Researcher: The site on this helix-turn-helix protein from Akkermansia glycaniphila mixes acidic and basic side chains with exposed hydrophobic ones. How does a nanobody cover the greasy parts while accommodating both kinds of charge?

The target sequence is: MEQKRIGLNIIGENLRRIRKSKKWTQTALIAHCQIMGWQLSRESLAKVETGLRRVNDAEVCLFAKVLRCPIDALMEGADEFLLAVARHGPDVS

The starting nanobody is: QVQLQESGGGLVQAGGSLRLSCAASGNIDDIGPMGWYRQAPGKEREFVAAIMFNGFTAYADSVKGRFTISRDNAKNTVYLQMNSLKPEDTAVYYCASRGRKYWGQGTQVTVSS

The two are predicted to dock like this:
Amino acid sequence: MEQKRIGLNIIGENLRRIRKSKKWTQTALIAHCQIMGWQLSRESLAKVETGLRRVNDAEVCLFAKVLRCPIDALMEGADEFLLAVARHGPDVS
Amino acid sequence: QVQLQESGGGLVQAGGSLRLSCAASGNIDDIGPMGWYRQAPGKEREFVAAIMFNGFTAYADSVKGRFTISRDNAKNTVYLQMNSLKPEDTAVYYCASRGRKYWGQGTQVTVSS
């Protein structure tokens, strides 16, 4: 049986897709973040895009601003993954 | 635009297994997360399993432990391995991509008791 992978965010795949649709490399996206005052490293972006790093609500907004896309575009198709990502509530620790 | 083609459906006895496939074509950058939904007669279409490009999966509670979704990114194809099938799994199974944006035509799965 293949082991289930646990994702830490719901936006990473859409973020990667939207970035690629603009023909931006990860380095280009980071440059735009830095112009806005957001010191996001390329390593952190790579982890976000692969689901290996949590993303908070402010970061979702900043990604949408950098990409000039609606927040909904980052959330598209995520409904089926919400419970899997969210199940690490305070009562579990 | 993305086109989805399901295959692998059929008739199987309870306790048996089937493997569904869904090949995506068209604008590859538009595929996004892929998944399976099913619709039994007289019921609403319900979520079965989904997988992201990066391999992250989600399952409906009713199929956990029995169904496994996987993805071959080189072929833009997702698979649904369905084990320990029950008559309640009888439905038309639909492949979807980019959440619920693109749909295949469906493949019938019938599980006899």

Modeller: Every structure and binding outcome here is predicted by computation, and none is measured. Numbering runs sequentially along each chain, without an antibody scheme. Each step is compared with the template, meaning the best design so far.

At the start, the binder's CDR2 residues A50, M52, F56 and A58 gather around target F81. Binder R98 in CDR3 pairs with target E76, while R100 and framework Y37 engage target E80.

Researcher: Say whether G32D, in CDR1, raises binding.

Modeller: It doesn't; it lowers predicted binding. The glycine only grazes target E13, and aspartate puts a second negative charge beside it, so repulsion is a likely cause. Some contacts form elsewhere, but binder F56 loses target A84 and V85. Glycine stays.

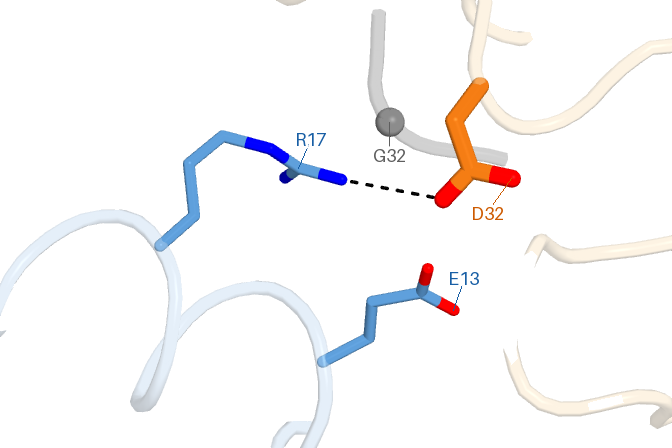
G32D near target E13 and R17, with the old side chain gray, the new one orange and target residues blue. Only one of the repeated predictions is pictured each time, with dashes for its possible hydrogen bonds; only those that persist from model to model count as bonds in the text.

Researcher: What's the verdict on F56L, in CDR2?

Modeller: Favourable: predicted binding improves. Phenylalanine spreads across target R5, I6, G7, F81, A84 and V85, whereas leucine rests on G7 and F81. Binder N54 also loses a hydrogen bond to target R5. The contacts don't explain the gain, though a smaller, flexible hydrophobe may fit more comfortably. F56L enters the template.

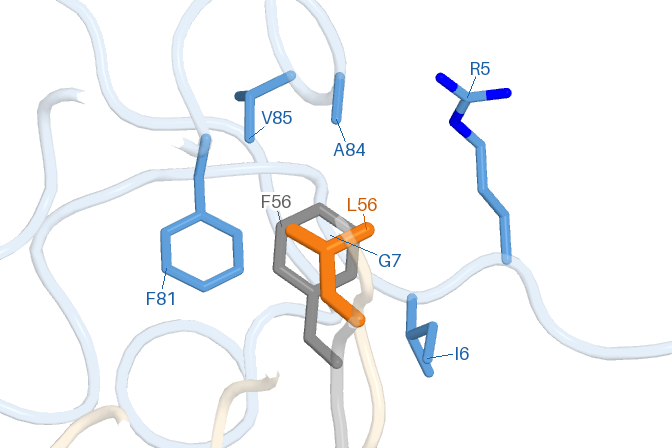
F56L with target R5, I6, G7, F81, A84 and V85.

Researcher: Would you keep the T57L variant or drop it?

Modeller: Either way; predicted binding hardly shifts. Both side chains at this CDR2 position only brush target F81 and A84, so the added hydrocarbon seems to find little to cover. The template retains threonine.

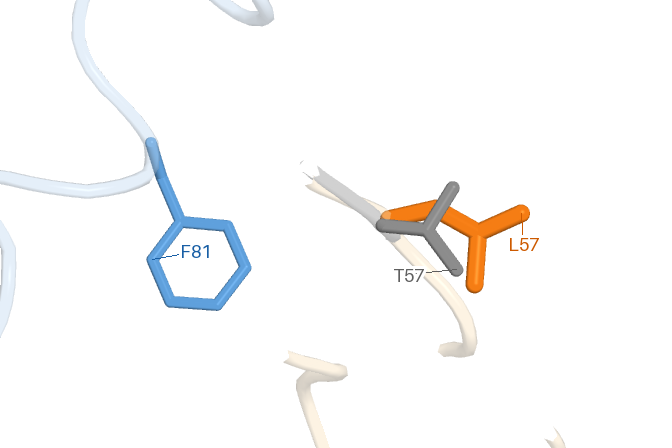
T57L beside target F81.

Researcher: Give a verdict on R98Y, in CDR3: tighter, looser, or the same binding?

Modeller: Looser, in the prediction. Arginine forms a salt bridge with target E76 despite lying near the positive target R17. Tyrosine touches both and hydrogen-bonds to R17, but has no charge to offer E76. Binder K101 picks up that pairing, apparently without making good the loss. Arginine stays.

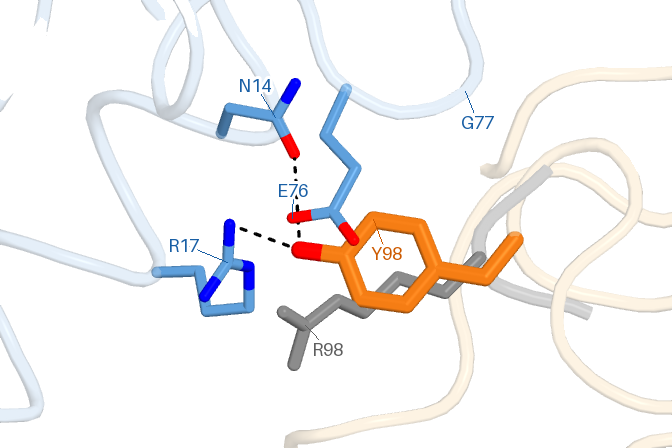
R98Y among target N14, R17, E76 and G77.

Researcher: Does the G99K variant hold on to the target more tightly?

Modeller: Seemingly not; its modelled grip loosens. This CDR3 glycine scarcely meets target G77. Lysine lies against it, but neighbouring binder R100 loses its salt bridge to target E80, which may be worth more than the new contact. The template is unchanged.

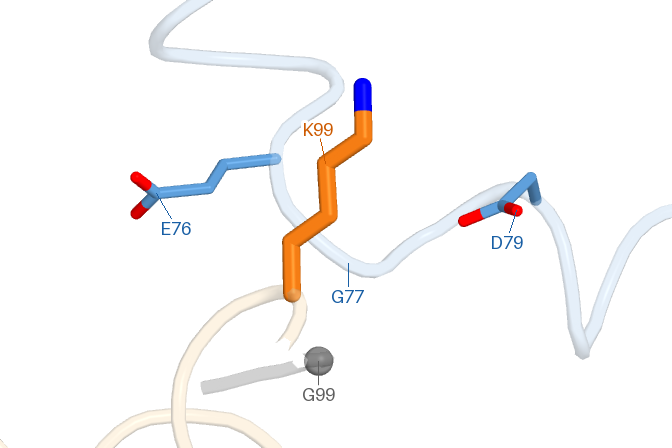
G99K near target E76, G77 and D79.

Researcher: Say whether A50G/I51T/R98L, spanning CDR2 and CDR3, raises binding.

Modeller: It doesn't; predicted binding falls. Glycine at 50 gives up alanine's packing against target F81, and position 51 remains marginal. Leucine at 98 trades target R17 and the E76 salt bridge for G77 and F81. Binder R71 gains a salt bridge to target E13, while Y37 loses its hydrogen bond to target E80. No single substitution can be blamed, and none is kept.

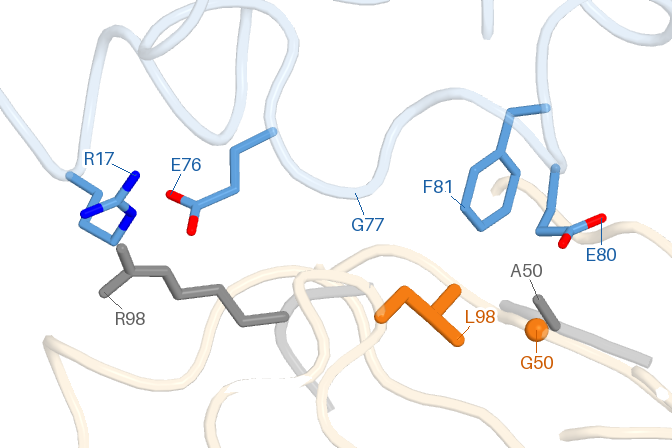
R98L and A50G with target R17, E76, G77, E80 and F81.

Researcher: What's the verdict on G99R?

Modeller: Unfavourable, with much weaker predicted binding. Where glycine barely reaches target G77, arginine contacts it and forms salt bridges with target D79 and E80. Yet binder R100 again loses E80. Both long, basic replacements disrupt that pair, which suggests that glycine's small size or backbone freedom helps position R100. It stays.

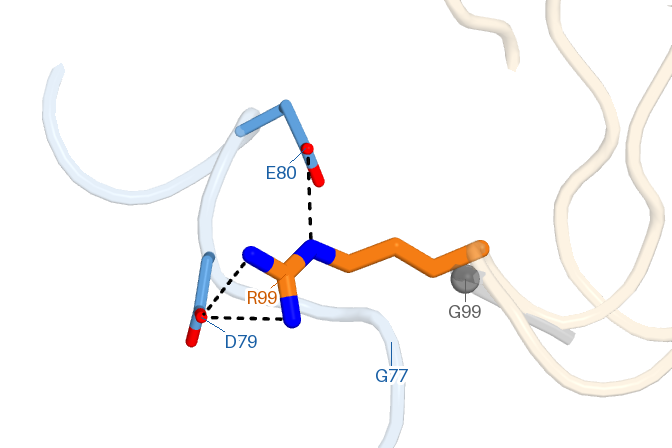
G99R with target G77, D79 and E80.

Researcher: Would you keep the T57V variant or drop it?

Modeller: Either way; computed binding is about the same. Valine swaps threonine's hydroxyl for a methyl and remains at the fringe of target F81 and A84. Like leucine, it suggests that this position is tolerant. Threonine carries on.

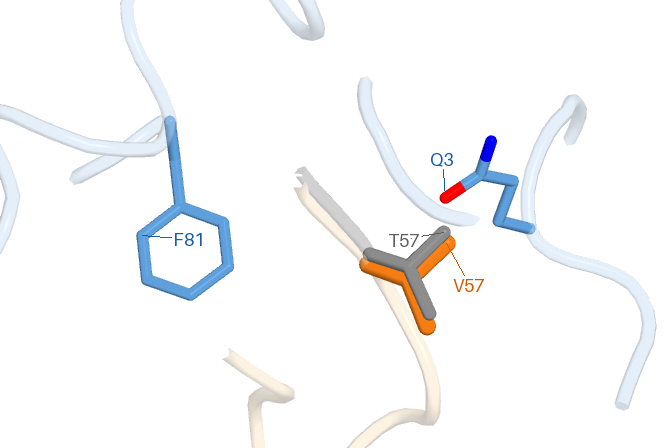
T57V near target Q3 and F81.

Researcher: Tighter, looser, or the same with I51V, in CDR2?

Modeller: Tighter, as modelled. Valine is one carbon smaller than isoleucine, and both have only glancing contact with target F81, so the contacts offer no explanation. The effect could be indirect, through how CDR2 sits. I51V joins F56L in the template.

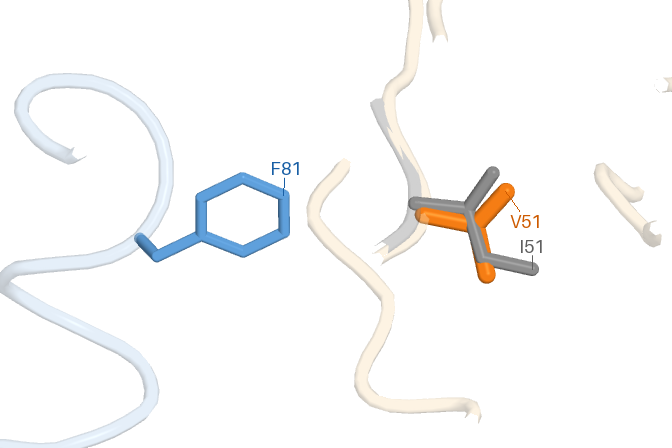
I51V near target F81.

Researcher: Does the M52L/G55F/R98K variant hold on more tightly?

Modeller: Seemingly not; its predicted grip loosens sharply. Leucine at 52 keeps methionine's contacts with target E13 and F81 and adds I10. Phenylalanine at 55 lies on target R5 and G7, where glycine only skimmed I6, and lysine at 98 preserves the bridge to target E76. Binder N54 loses a backbone hydrogen bond to target E13. Replacing glycine might strain the CDR2 turn, but the three effects can't be separated. All are discarded.

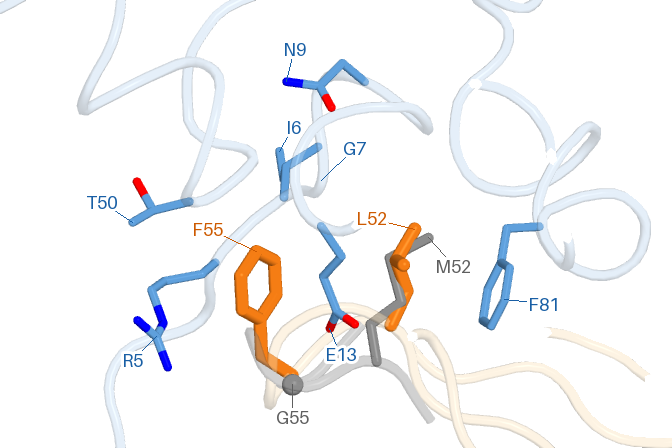
M52L and G55F with target R5, I6, G7, E13 and F81.

Researcher: Say whether D29N/M52R/T57L, across CDR1 and CDR2, raises binding.

Modeller: It doesn't; predicted binding is flat. Position 29 exchanges a salt bridge with target K20 for a hydrogen bond to the backbone of target R17. Arginine at 52 keeps methionine's packing, adds a salt bridge to target E13 and hydrogen-bonds to the backbone of target I10. Leucine at 57 reaches target Q3. However, binder N54 loses its bond to target E13, and L56 leaves target A84. Gains and losses may cancel, and the template stands.

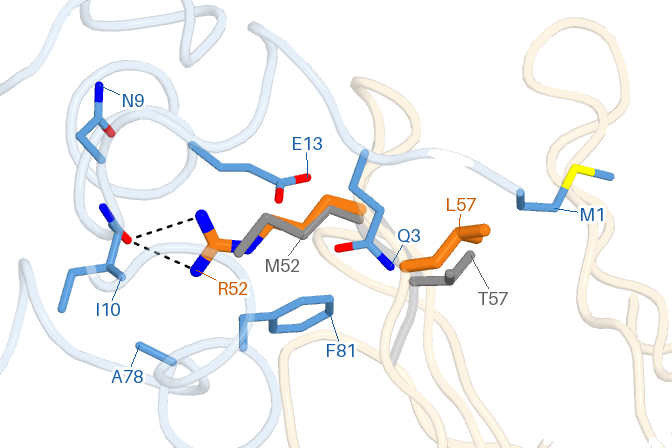
M52R and T57L with target Q3, I10, E13 and F81.

Researcher: What's the verdict on D29N/P33S/M52R?

Modeller: Favourable: binding is predicted to improve. Binder N29 and R52 make the contacts just described. In CDR1, serine at 33 keeps proline's contact with target F81 and adds a backbone hydrogen bond to target E13, plausibly because it has the amide hydrogen that proline lacks. Binder N54 trades its bond to target E13 for one to the I6 backbone, and L56 gains target Q3 and I6 while leaving A84.

It is tempting to credit serine, but this variant also differs from the previous one at 57, and P33S is not seen alone. All three enter the template together.

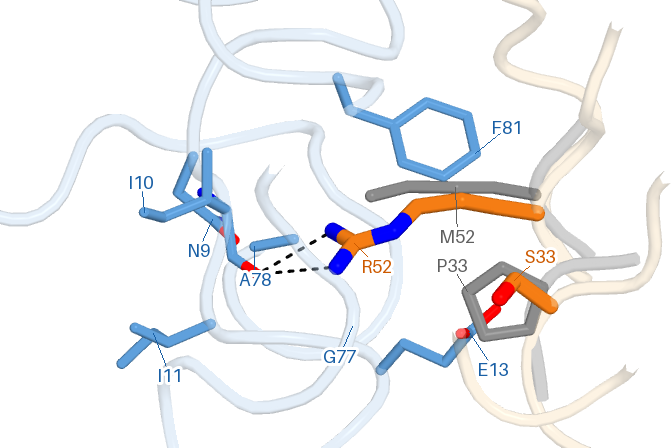
M52R and P33S with target I10, E13 and F81.

Researcher: Would you keep the R52P variant or drop it?

Modeller: Drop it; predicted binding suffers badly. Proline retains only target F81, giving up the E13 salt bridge and the hydrogen bond to I10. Binder N54 also loses its bonds to the backbone of target I6 and T50. Proline probably both removes useful chemistry and distorts CDR2, so this doesn't isolate the value of the charge.

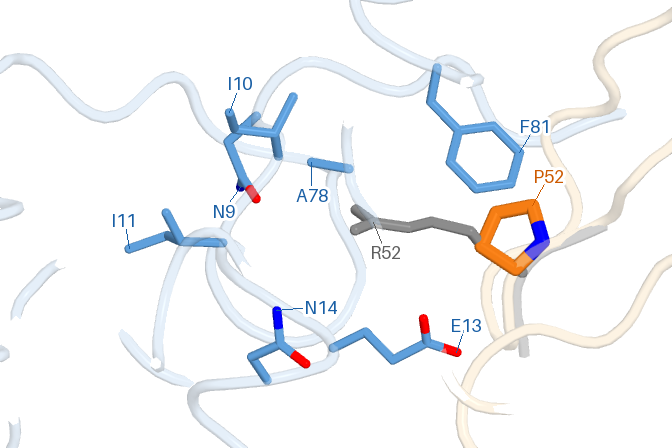
R52P with target I10, E13 and F81.

Researcher: Give a verdict on L56S: tighter, looser, or the same?

Modeller: Looser, by prediction. Leucine now lies against target Q3, I6, G7 and F81, a patch that small, polar serine hardly reaches. Binder S33 also loses target F81, and N54 its bond to target I6. The patch seems to need more hydrophobic bulk, so leucine stays.

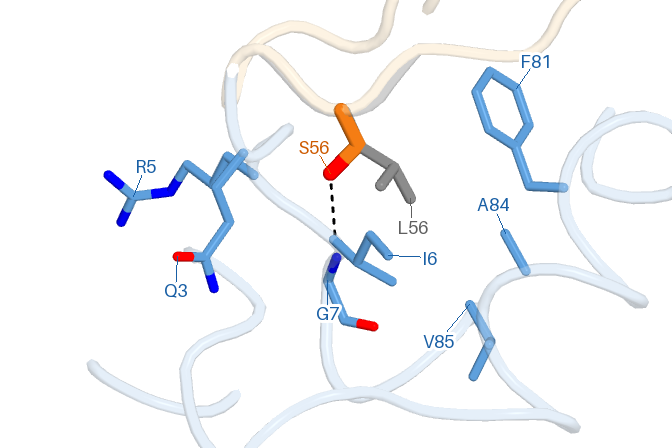
L56S with target Q3, R5, I6, G7 and F81.

Researcher: Does D30Q/R52L/R98W, which alters all three CDRs, hold on more tightly?

Modeller: Seemingly not; its predicted grip is far weaker. In the template, binder D30 just brushes target R17, while R52 and R98 pair with target E13 and E76. Removing both positive charges is a plausible cause, but the variant has no reliable modelled placement, so its contacts can't be read. The template holds.

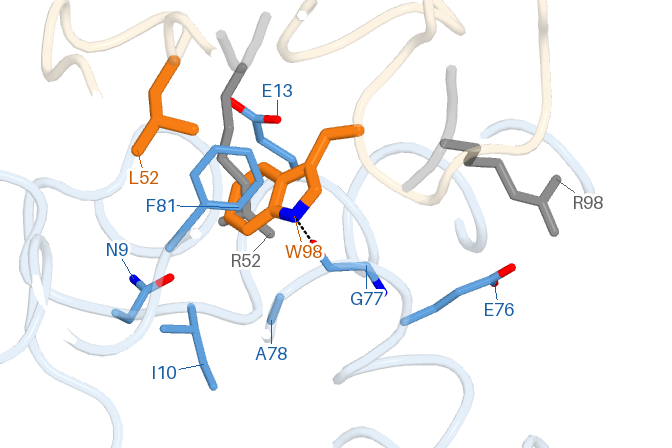
R52L and R98W in an uncertain placement, with target I10, E13, E76 and F81.

Researcher: Say whether L56T raises binding.

Modeller: It doesn't; it lowers computed binding. Threonine keeps target F81 but loses leucine's contacts with Q3, I6 and G7, and binder N54 again loses its bond to target I6. With phenylalanine, serine and threonine each predicted to bind less well than leucine, a medium-sized hydrophobe looks the best fit. Leucine remains.

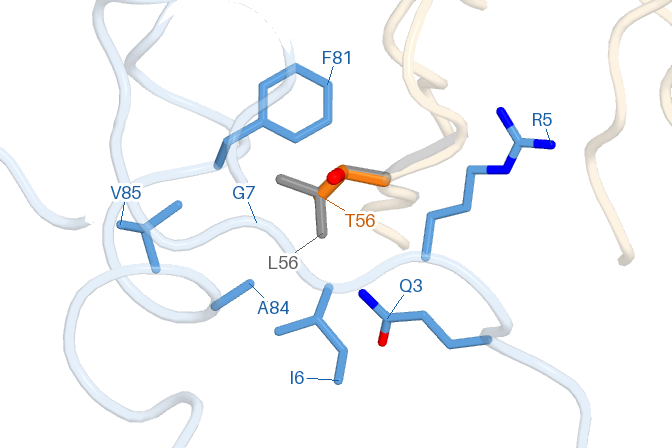
L56T with target Q3, I6, G7 and F81.

Researcher: What's the verdict on R98E?

Modeller: Unfavourable, with far weaker predicted binding. Glutamate turns arginine's repulsion with target R17 into a salt bridge, but now faces the like charge of target E76. Binder N29 also loses target R17, and L56 loses target Q3. Together with the tyrosine result, this suggests that pairing with E76 matters more here than satisfying R17. Arginine stays.

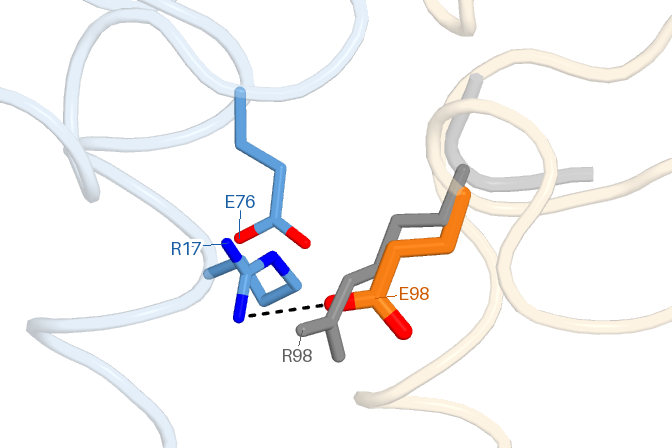
R98E with target R17 and E76.

Researcher: Which design comes out best overall?

Modeller: The one carrying D29N/P33S/I51V/M52R/F56L. It is predicted to bind far better than the start, with a confidently modelled interface.

Its sequence is: QVQLQESGGGLVQAGGSLRLSCAASGNINDIGSMGWYRQAPGKEREFVAAVRFNGLTAYADSVKGRFTISRDNAKNTVYLQMNSLKPEDTAVYYCASRGRKYWGQGTQVTVSS

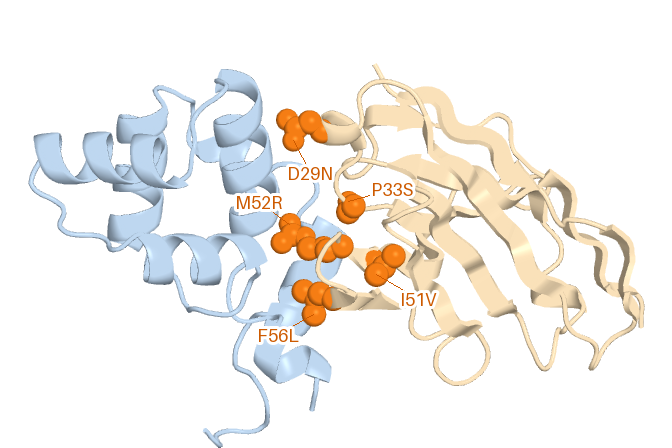
The whole final complex, with the target pale blue, the binder pale orange and side chains that differ from the start as orange spheres.

Researcher: So what does this target want from a binder?

Modeller: The predictions favour a hydrophobic centre flanked by charge pairs. Binder S33, A50, R52, L56 and A58 surround target F81, with leucine the preferred size at 56. Arginines at 52, 98 and 100 meet target E13, E76 and E80, and framework Y37 and F47 also support E80. Binder N29 and N54 hydrogen-bond to the target's backbone, though N29, S33 and R52 are favoured only as a set. Valine is preferred at 51 for reasons the contacts don't reveal, and 57 tolerates threonine, valine or leucine.

The predictions argue against acids at binder positions 32 and 98, which face target glutamates, and against tyrosine at 98, proline at 52 and small polar residues at 56. They also favour keeping glycine at 99, where lysine and arginine each add contacts but cost R100 its pairing with target E80.